Interviewer: The target is a DUF982 domain-containing protein from the Rhizobium/Agrobacterium group.

Target sequence: MSVVVTTSASWRAPVLIRIGFGSSEAVRSPSEALDYLVERWPREVGDHHKIALHKCLVATTGAIPVEVAREAFISAAIEAYVLA

Starting binder: QKKKKKKKKKKKKKKKLKKKYKYLKKAIKKIKKTGSPSREALKELVEMAAELFDEMVELAEDEDDAEDVITDEDWMEVVKGIVDLLKEYEKAQQ

The two are predicted to dock like this:
């Protein structure tokens, strides 16, 4: 459950990703996305990864709609070949 | 002479950007030192990072050697620093 400062707003639909050989994982918010982008992302960082870090971070304060961050995260996931 | 002036302007922009990056890193360190980041401190850090990123993009669009000023690793380090503080804030609210 998200706290007030990091905005608790979840995406209307999760983004399904698969990193490595495991099951797909559902990412439901900009906060969850940041954990993946920072800690678990493939090492080949690209332009969309940088943008997703930016948008998801800004979305945690409510300054942009969470759905804008979702679009940026999907683009990063496509770039990294992790979109399920 | 026009080329020299443009080159000098680009160097000034790069210097300004590096200064903002260093300031943001210091601000993150300062807030980590307090051990209990406030909501307002976190919001301020995010706003500074957003501004830094916008300026990084603007500099890269001018087609100069932007990669030498703020690297991808530098950007990730800033975001990770703020994410760590967000997690500390969330913990304190439990």
């Amino acid at each position: 459950m998200s706290v007030v400062v990091t905005t608790s707003a979840s995406w209307r639909a999760p983004v399904l990703i698969r990193i490595g050989f495991g099951s797909s994982e559902a990412v439901r918010s900009p906060s969850e996305a940041l954990d993946y982008l920072v800690e678990r992302w493939p090492r080949e960082v690209g332009d969309h990864h940088k943008i997703a870090l930016h948008k998801c971070l800004v979305a945690t304060t409510g300054a942009i709609p969470v759905e804008v961050a979702r679009e940026a995260f999907i683009s990063a996931a496509i770039e990294a070949y992790v979109l399920a | 002479q026009k080329k020299k002036k443009k080159k000098k302007k680009k160097k000034k922009k790069k210097k300004k950007l590096k200064k903002k990056y260093k300031y943001l890193k210091k601000a993150i360190k300062k807030i980590k030192k307090t051990g209990s980041p406030s909501r307002e401190a976190l919001k301020e850090l995010v706003e500074m990072a957003a501004e830094l990123f916008d300026e990084m993009v603007e500099l890269a669009e001018d087609e100069d050697d932007a990669e030498d000023v703020i690297t991808d690793e530098d950007w990730m380090e800033v975001v990770k620093g703020i994410v760590d503080l967000l997690k500390e804030y969330e913990k304190a609210q439990q």

Designer: Every structure and binding outcome here is a computed prediction, and none is measured.

Interviewer: Can you tell me whether the binder replacement K87T damages the interface?

Designer: Yes, predicted binding suffers badly. K87, on the binder's third helix, forms a salt bridge with target D35. Threonine is short and uncharged, and only grazes target V3. Binder M76 gains contact with target L53, but the lost charge pair probably matters more. The starting design remains the current lead.

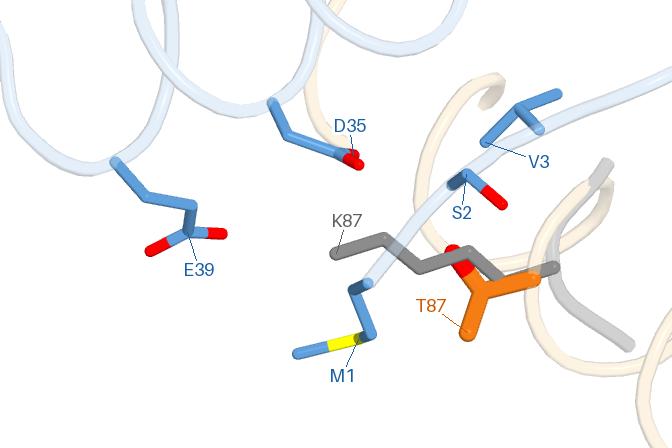
K87T near target V3, D35 and E39, with the old side chain gray, the new one orange and target residues blue. Dashes in these pictures mark polar contacts in a single prediction; the text counts only contacts that most of the models share.

Interviewer: Would M76R disrupt binding?

Designer: No, it enhances predicted binding. The third-helix methionine rests against target H49. Arginine keeps that contact, reaches target L53 and hydrogen-bonds to the backbone of target V38, while binder V79 also meets V38. These additions may help, though their separate contributions are unclear. The current lead now carries M76R.

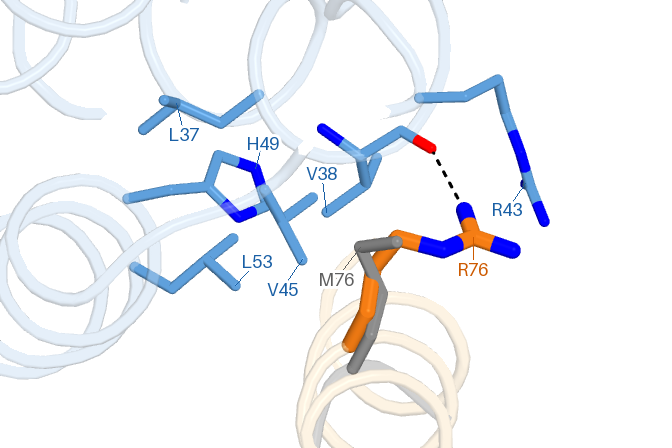
M76R with target V38, H49 and L53.

Interviewer: Is Y89P likely to hurt the interaction?

Designer: Yes, the model says it does. Neither residue holds a lasting contact with the target here. Proline lacks the backbone NH that a helix uses for hydrogen bonding, so it may unsettle the end of the third helix. Y89 stays.

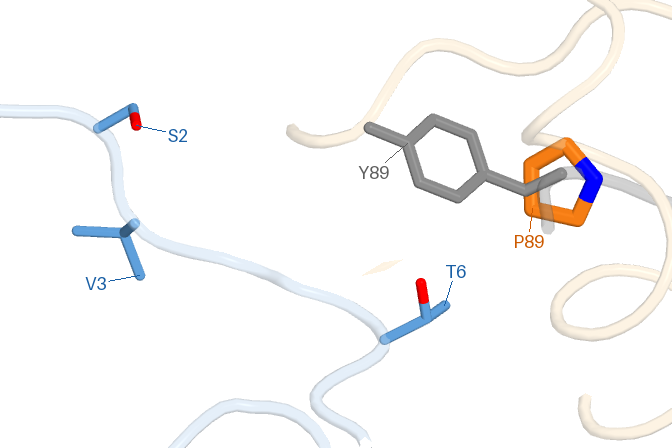
Y89P near target S2, V3 and T6.

Interviewer: Does I82V damage the interface?

Designer: Yes, binding likely suffers. Both side chains sit against target L57 from the third helix. Valine is one carbon smaller, so I infer that it fills this hydrophobic spot less snugly. The current lead keeps I82.

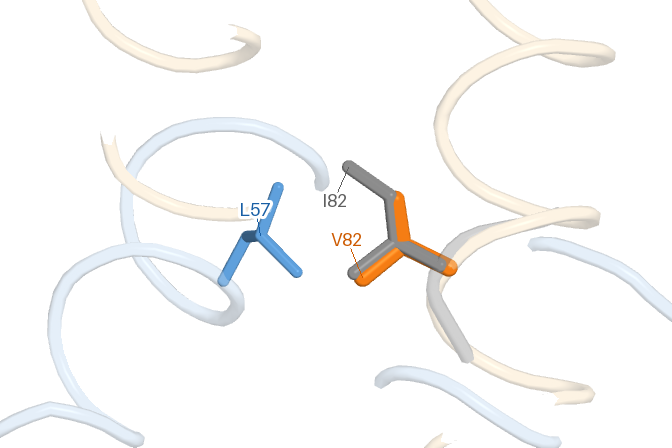
I82V beside target L57.

Interviewer: Would D72L disrupt binding?

Designer: Yes, predicted binding weakens. D72, early in the third helix, lies against target V45 and K50 and forms a salt bridge with that lysine. Leucine touches both but cannot pair with the charge, which probably explains the decline. A new contact between binder R39 and target V3 does not compensate, and D72 stays.

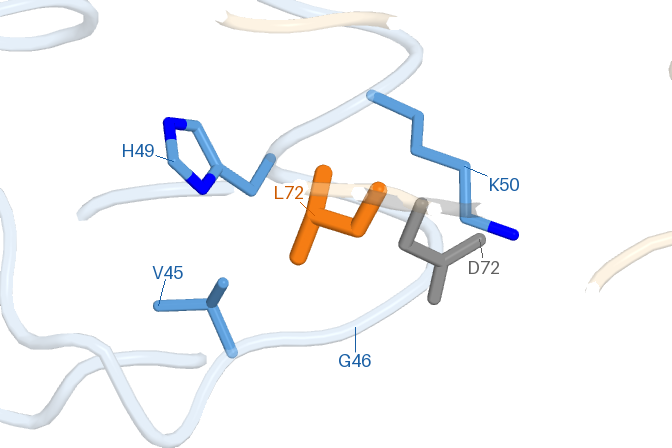
D72L with target V45 and K50.

Interviewer: Is K43M likely to hurt?

Designer: No, the interaction probably stays about the same. K43, on the binder's second helix, has no persistent target partner. Methionine settles against target V3, V5 and T61, but the extra nonpolar contact brings no clear benefit, so it is not carried forward.

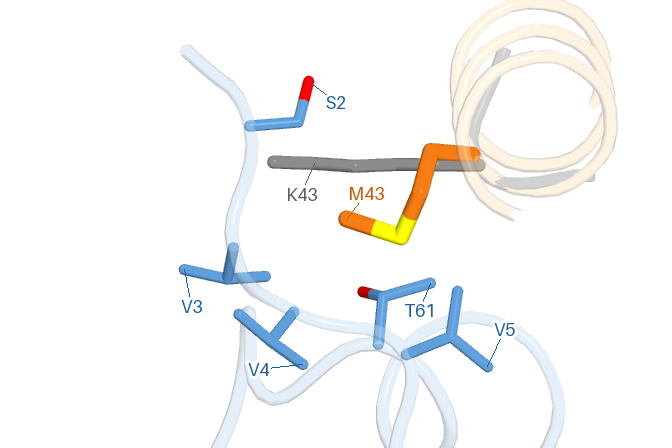
K43M with target V3, V5 and T61.

Interviewer: Can you tell me whether D72Y damages the interface?

Designer: Yes, the prediction is far worse. Tyrosine still touches target V45 and K50, and adds packing and a hydrogen bond with target H49, but the salt bridge disappears. Binder W75 also loses its packing and backbone hydrogen bond with target K50, and binder F53 leaves target I51. The bulky ring may displace its neighbors on top of removing the charge. D72 stays.

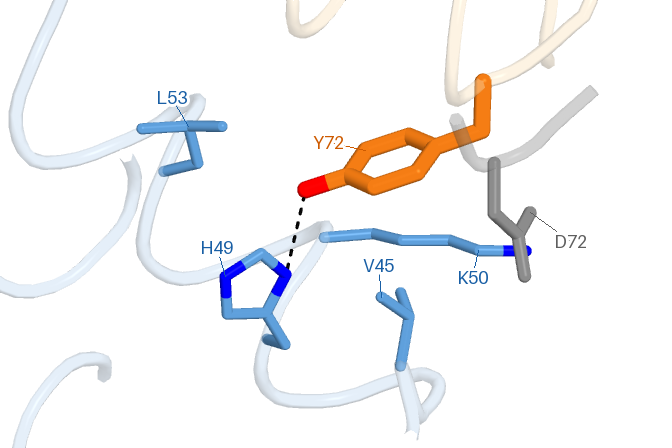
D72Y with target V45, H49, K50 and L53.

Interviewer: Would R39P disrupt binding?

Designer: No, modelled binding looks undisturbed. R39 only brushes target V3. Proline lies against target V4, and binder L86 gains contact with target T60. The position is near the start of the second helix, where proline is usually easier to accommodate. With no clear gain, R39 stays.

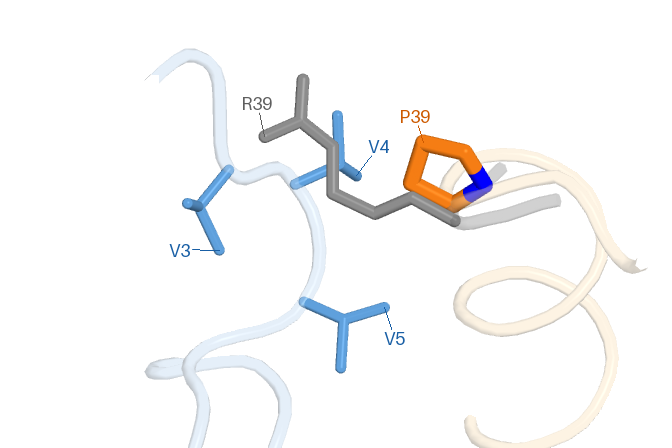
R39P near target V3, V4 and V5.

Interviewer: Is L86Q likely to hurt the interaction?

Designer: No, it should actually help, by the prediction. L86, on the third helix, makes only glancing contact with target L57 and T60. Glutamine hydrogen-bonds to T60, although binder V79 loses touch with target V38. A polar partner seems to suit that threonine better than a loosely placed leucine. L86Q joins M76R in the current lead.

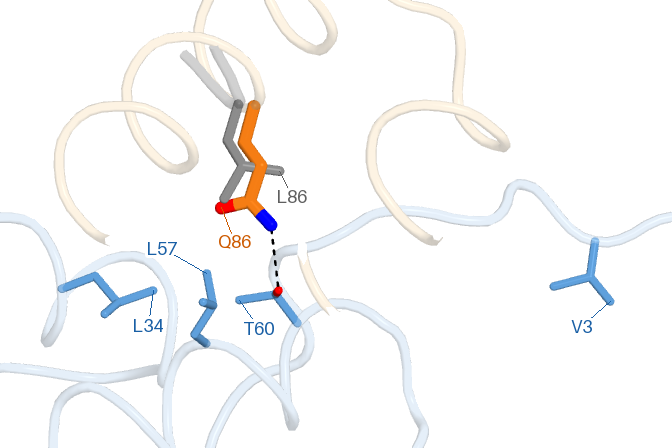
L86Q with target L34, L57 and T60.

Interviewer: Does A50S damage the interface?

Designer: No, binding likely holds. The second-helix alanine just skims target H54 and V58, and serine adds a hydrogen bond to H54. That bond may only repay the cost of taking a hydroxyl away from water. The step is not kept.

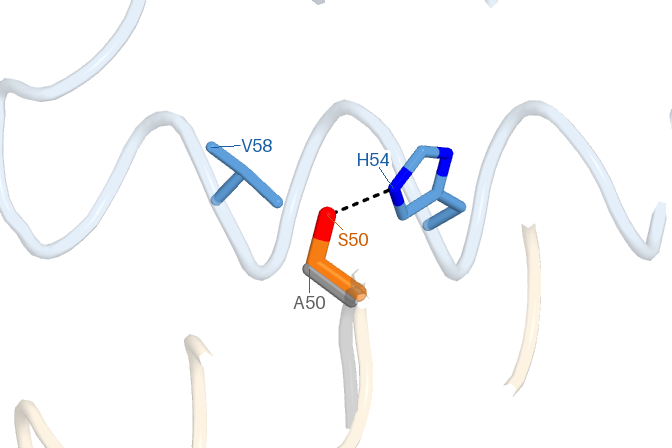
A50S beside target H54 and V58.

Interviewer: Would K43L disrupt binding?

Designer: No, predicted binding is essentially unchanged. Leucine meets target T61, where lysine has no regular partner. Binder L42 and Y89 also reach target V5, and binder E90 hydrogen-bonds to target T6. As with methionine, more contact gives no clear advantage, so K43 remains.

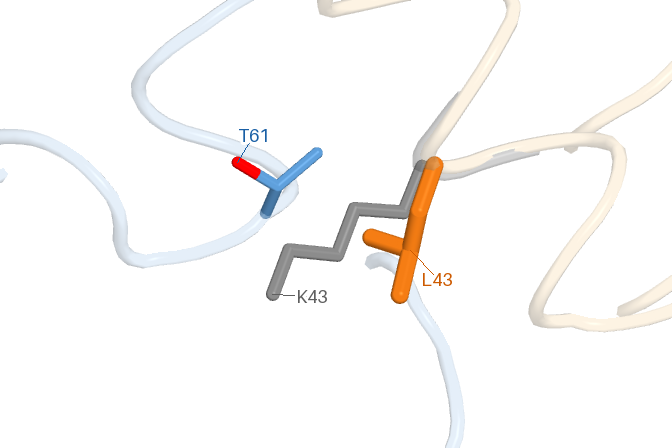
K43L beside target T61.

Interviewer: Is V57M likely to hurt?

Designer: No, the interaction probably stays much the same. Neither valine nor the longer methionine engages the target steadily from this second-helix position, which fits the neutral result. The current lead keeps V57.

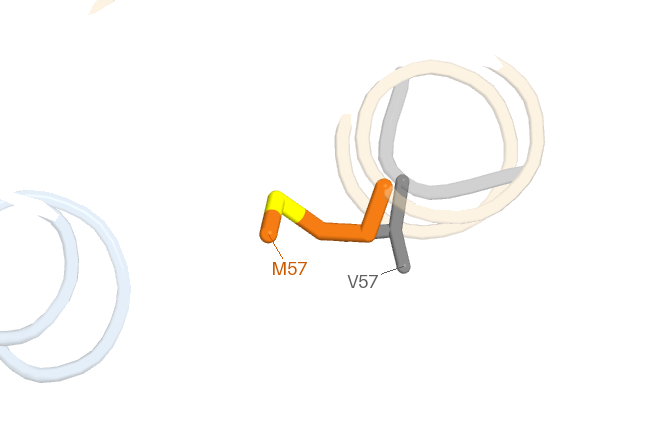
V57M, with no target residue close enough to draw.

Interviewer: Can you tell me whether E88A damages the interface?

Designer: Yes, predicted binding suffers greatly. Neither residue has a stable target contact from this third-helix position, yet the binder shifts on the target. Binder V46 leaves target L57, V58 and T61 for target V3. Binder A50 also meets V3, and binder F53 picks up target L57. The contacts do not explain why the shift happens. E88 stays.

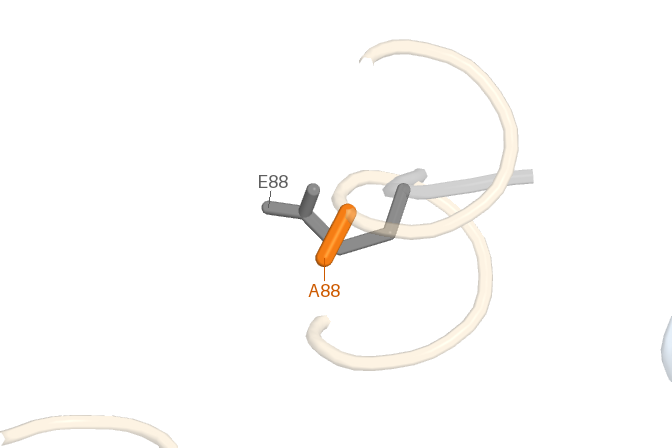
E88A, with no target residue within drawing range.

Interviewer: Would E90N disrupt binding?

Designer: No, binding looks undisturbed in the model. E90, near the end of the third helix, lightly touches target S8 and S31. Asparagine drops the charge and hydrogen-bonds to target T6 instead. This edge of the interface seems to accept either polar residue, and E90 remains.

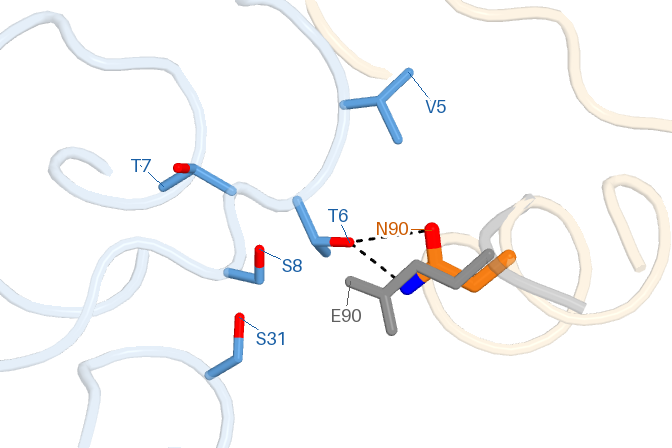
E90N with target T6, S8 and S31.

Interviewer: Is Y89W likely to hurt the interaction?

Designer: No, it probably stays about the same. Neither aromatic ring keeps a steady hold on the target. Tryptophan preserves an ordinary helical backbone, which fits the idea that proline's problem here is structural. The current lead keeps Y89.

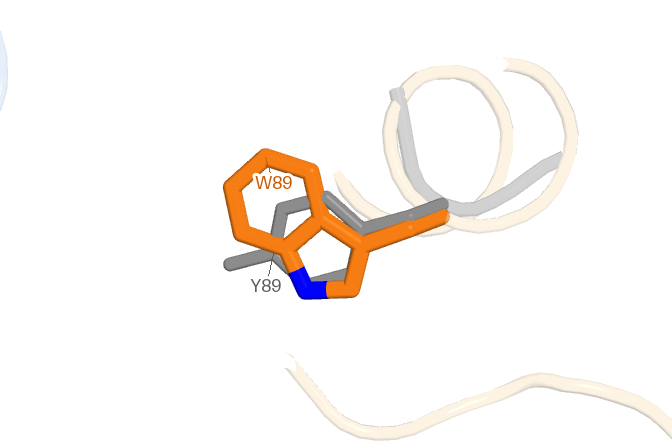
Y89W, with no target residue near enough to show.

Interviewer: Does R76V damage the interface?

Designer: No, binding likely holds. Arginine lies against target V38, H49 and L53 and hydrogen-bonds to the V38 backbone. Valine gives all that up and touches target V45. So arginine's contacts appear dispensable in the current lead, and they are at best an incomplete explanation of its advantage over methionine. Valine offers no clear gain, so R76 stays.

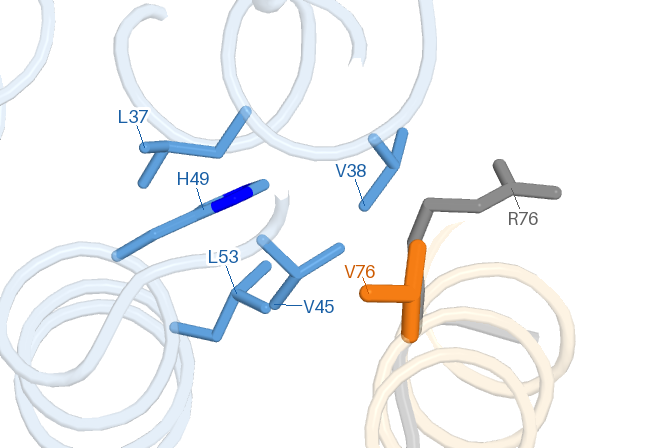
R76V with target V38, V45, H49 and L53.

Interviewer: Which design comes out best overall?

Designer: The one carrying M76R and L86Q. Its predicted binding is better than the starting design's, and its interface is modelled with confidence.

Final binder: QKKKKKKKKKKKKKKKLKKKYKYLKKAIKKIKKTGSPSREALKELVEMAAELFDEMVELAEDEDDAEDVITDEDWREVVKGIVDLQKEYEKAQQ

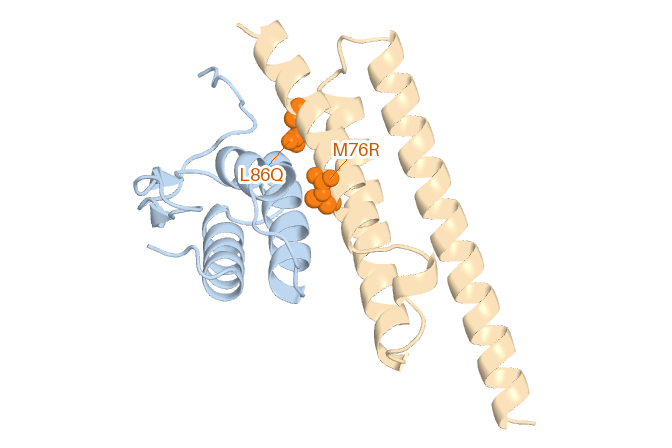
The whole final complex, with the target pale blue, the binder pale orange and the side chains that differ from the start as orange spheres.

Interviewer: What does this target want from a binder?

Designer: The predictions favor a hydrophobic center flanked by matched charges. From the binder's second helix, V46 covers target L57, V58 and T61, and F53 covers target K50, I51 and H54. From the third, W75 lies across target K50, L53 and H54 and hydrogen-bonds to the K50 backbone. Binder V79 meets target L53 and L57, and binder V83 meets target L34. Those binder positions are not varied here, so their roles rest on the modelled structure. At binder position 82, isoleucine suits target L57 better than valine.

Around that center, the predictions favor an acidic residue at binder 72 for target K50 and a long basic one at binder 87 for target D35. Binder K80 makes another salt bridge, untested, with target E39. Glutamine at binder 86 supplies a favored hydrogen bond to target T60, and binder 76 accepts arginine or valine.

They disfavor removing the salt bridges at 72 and 87, putting proline at 89, and trading E88 for alanine, even though those last two binder positions have no steady target contact. New contacts from binder positions 39, 43, 50 and 90 bring no clear predicted gain.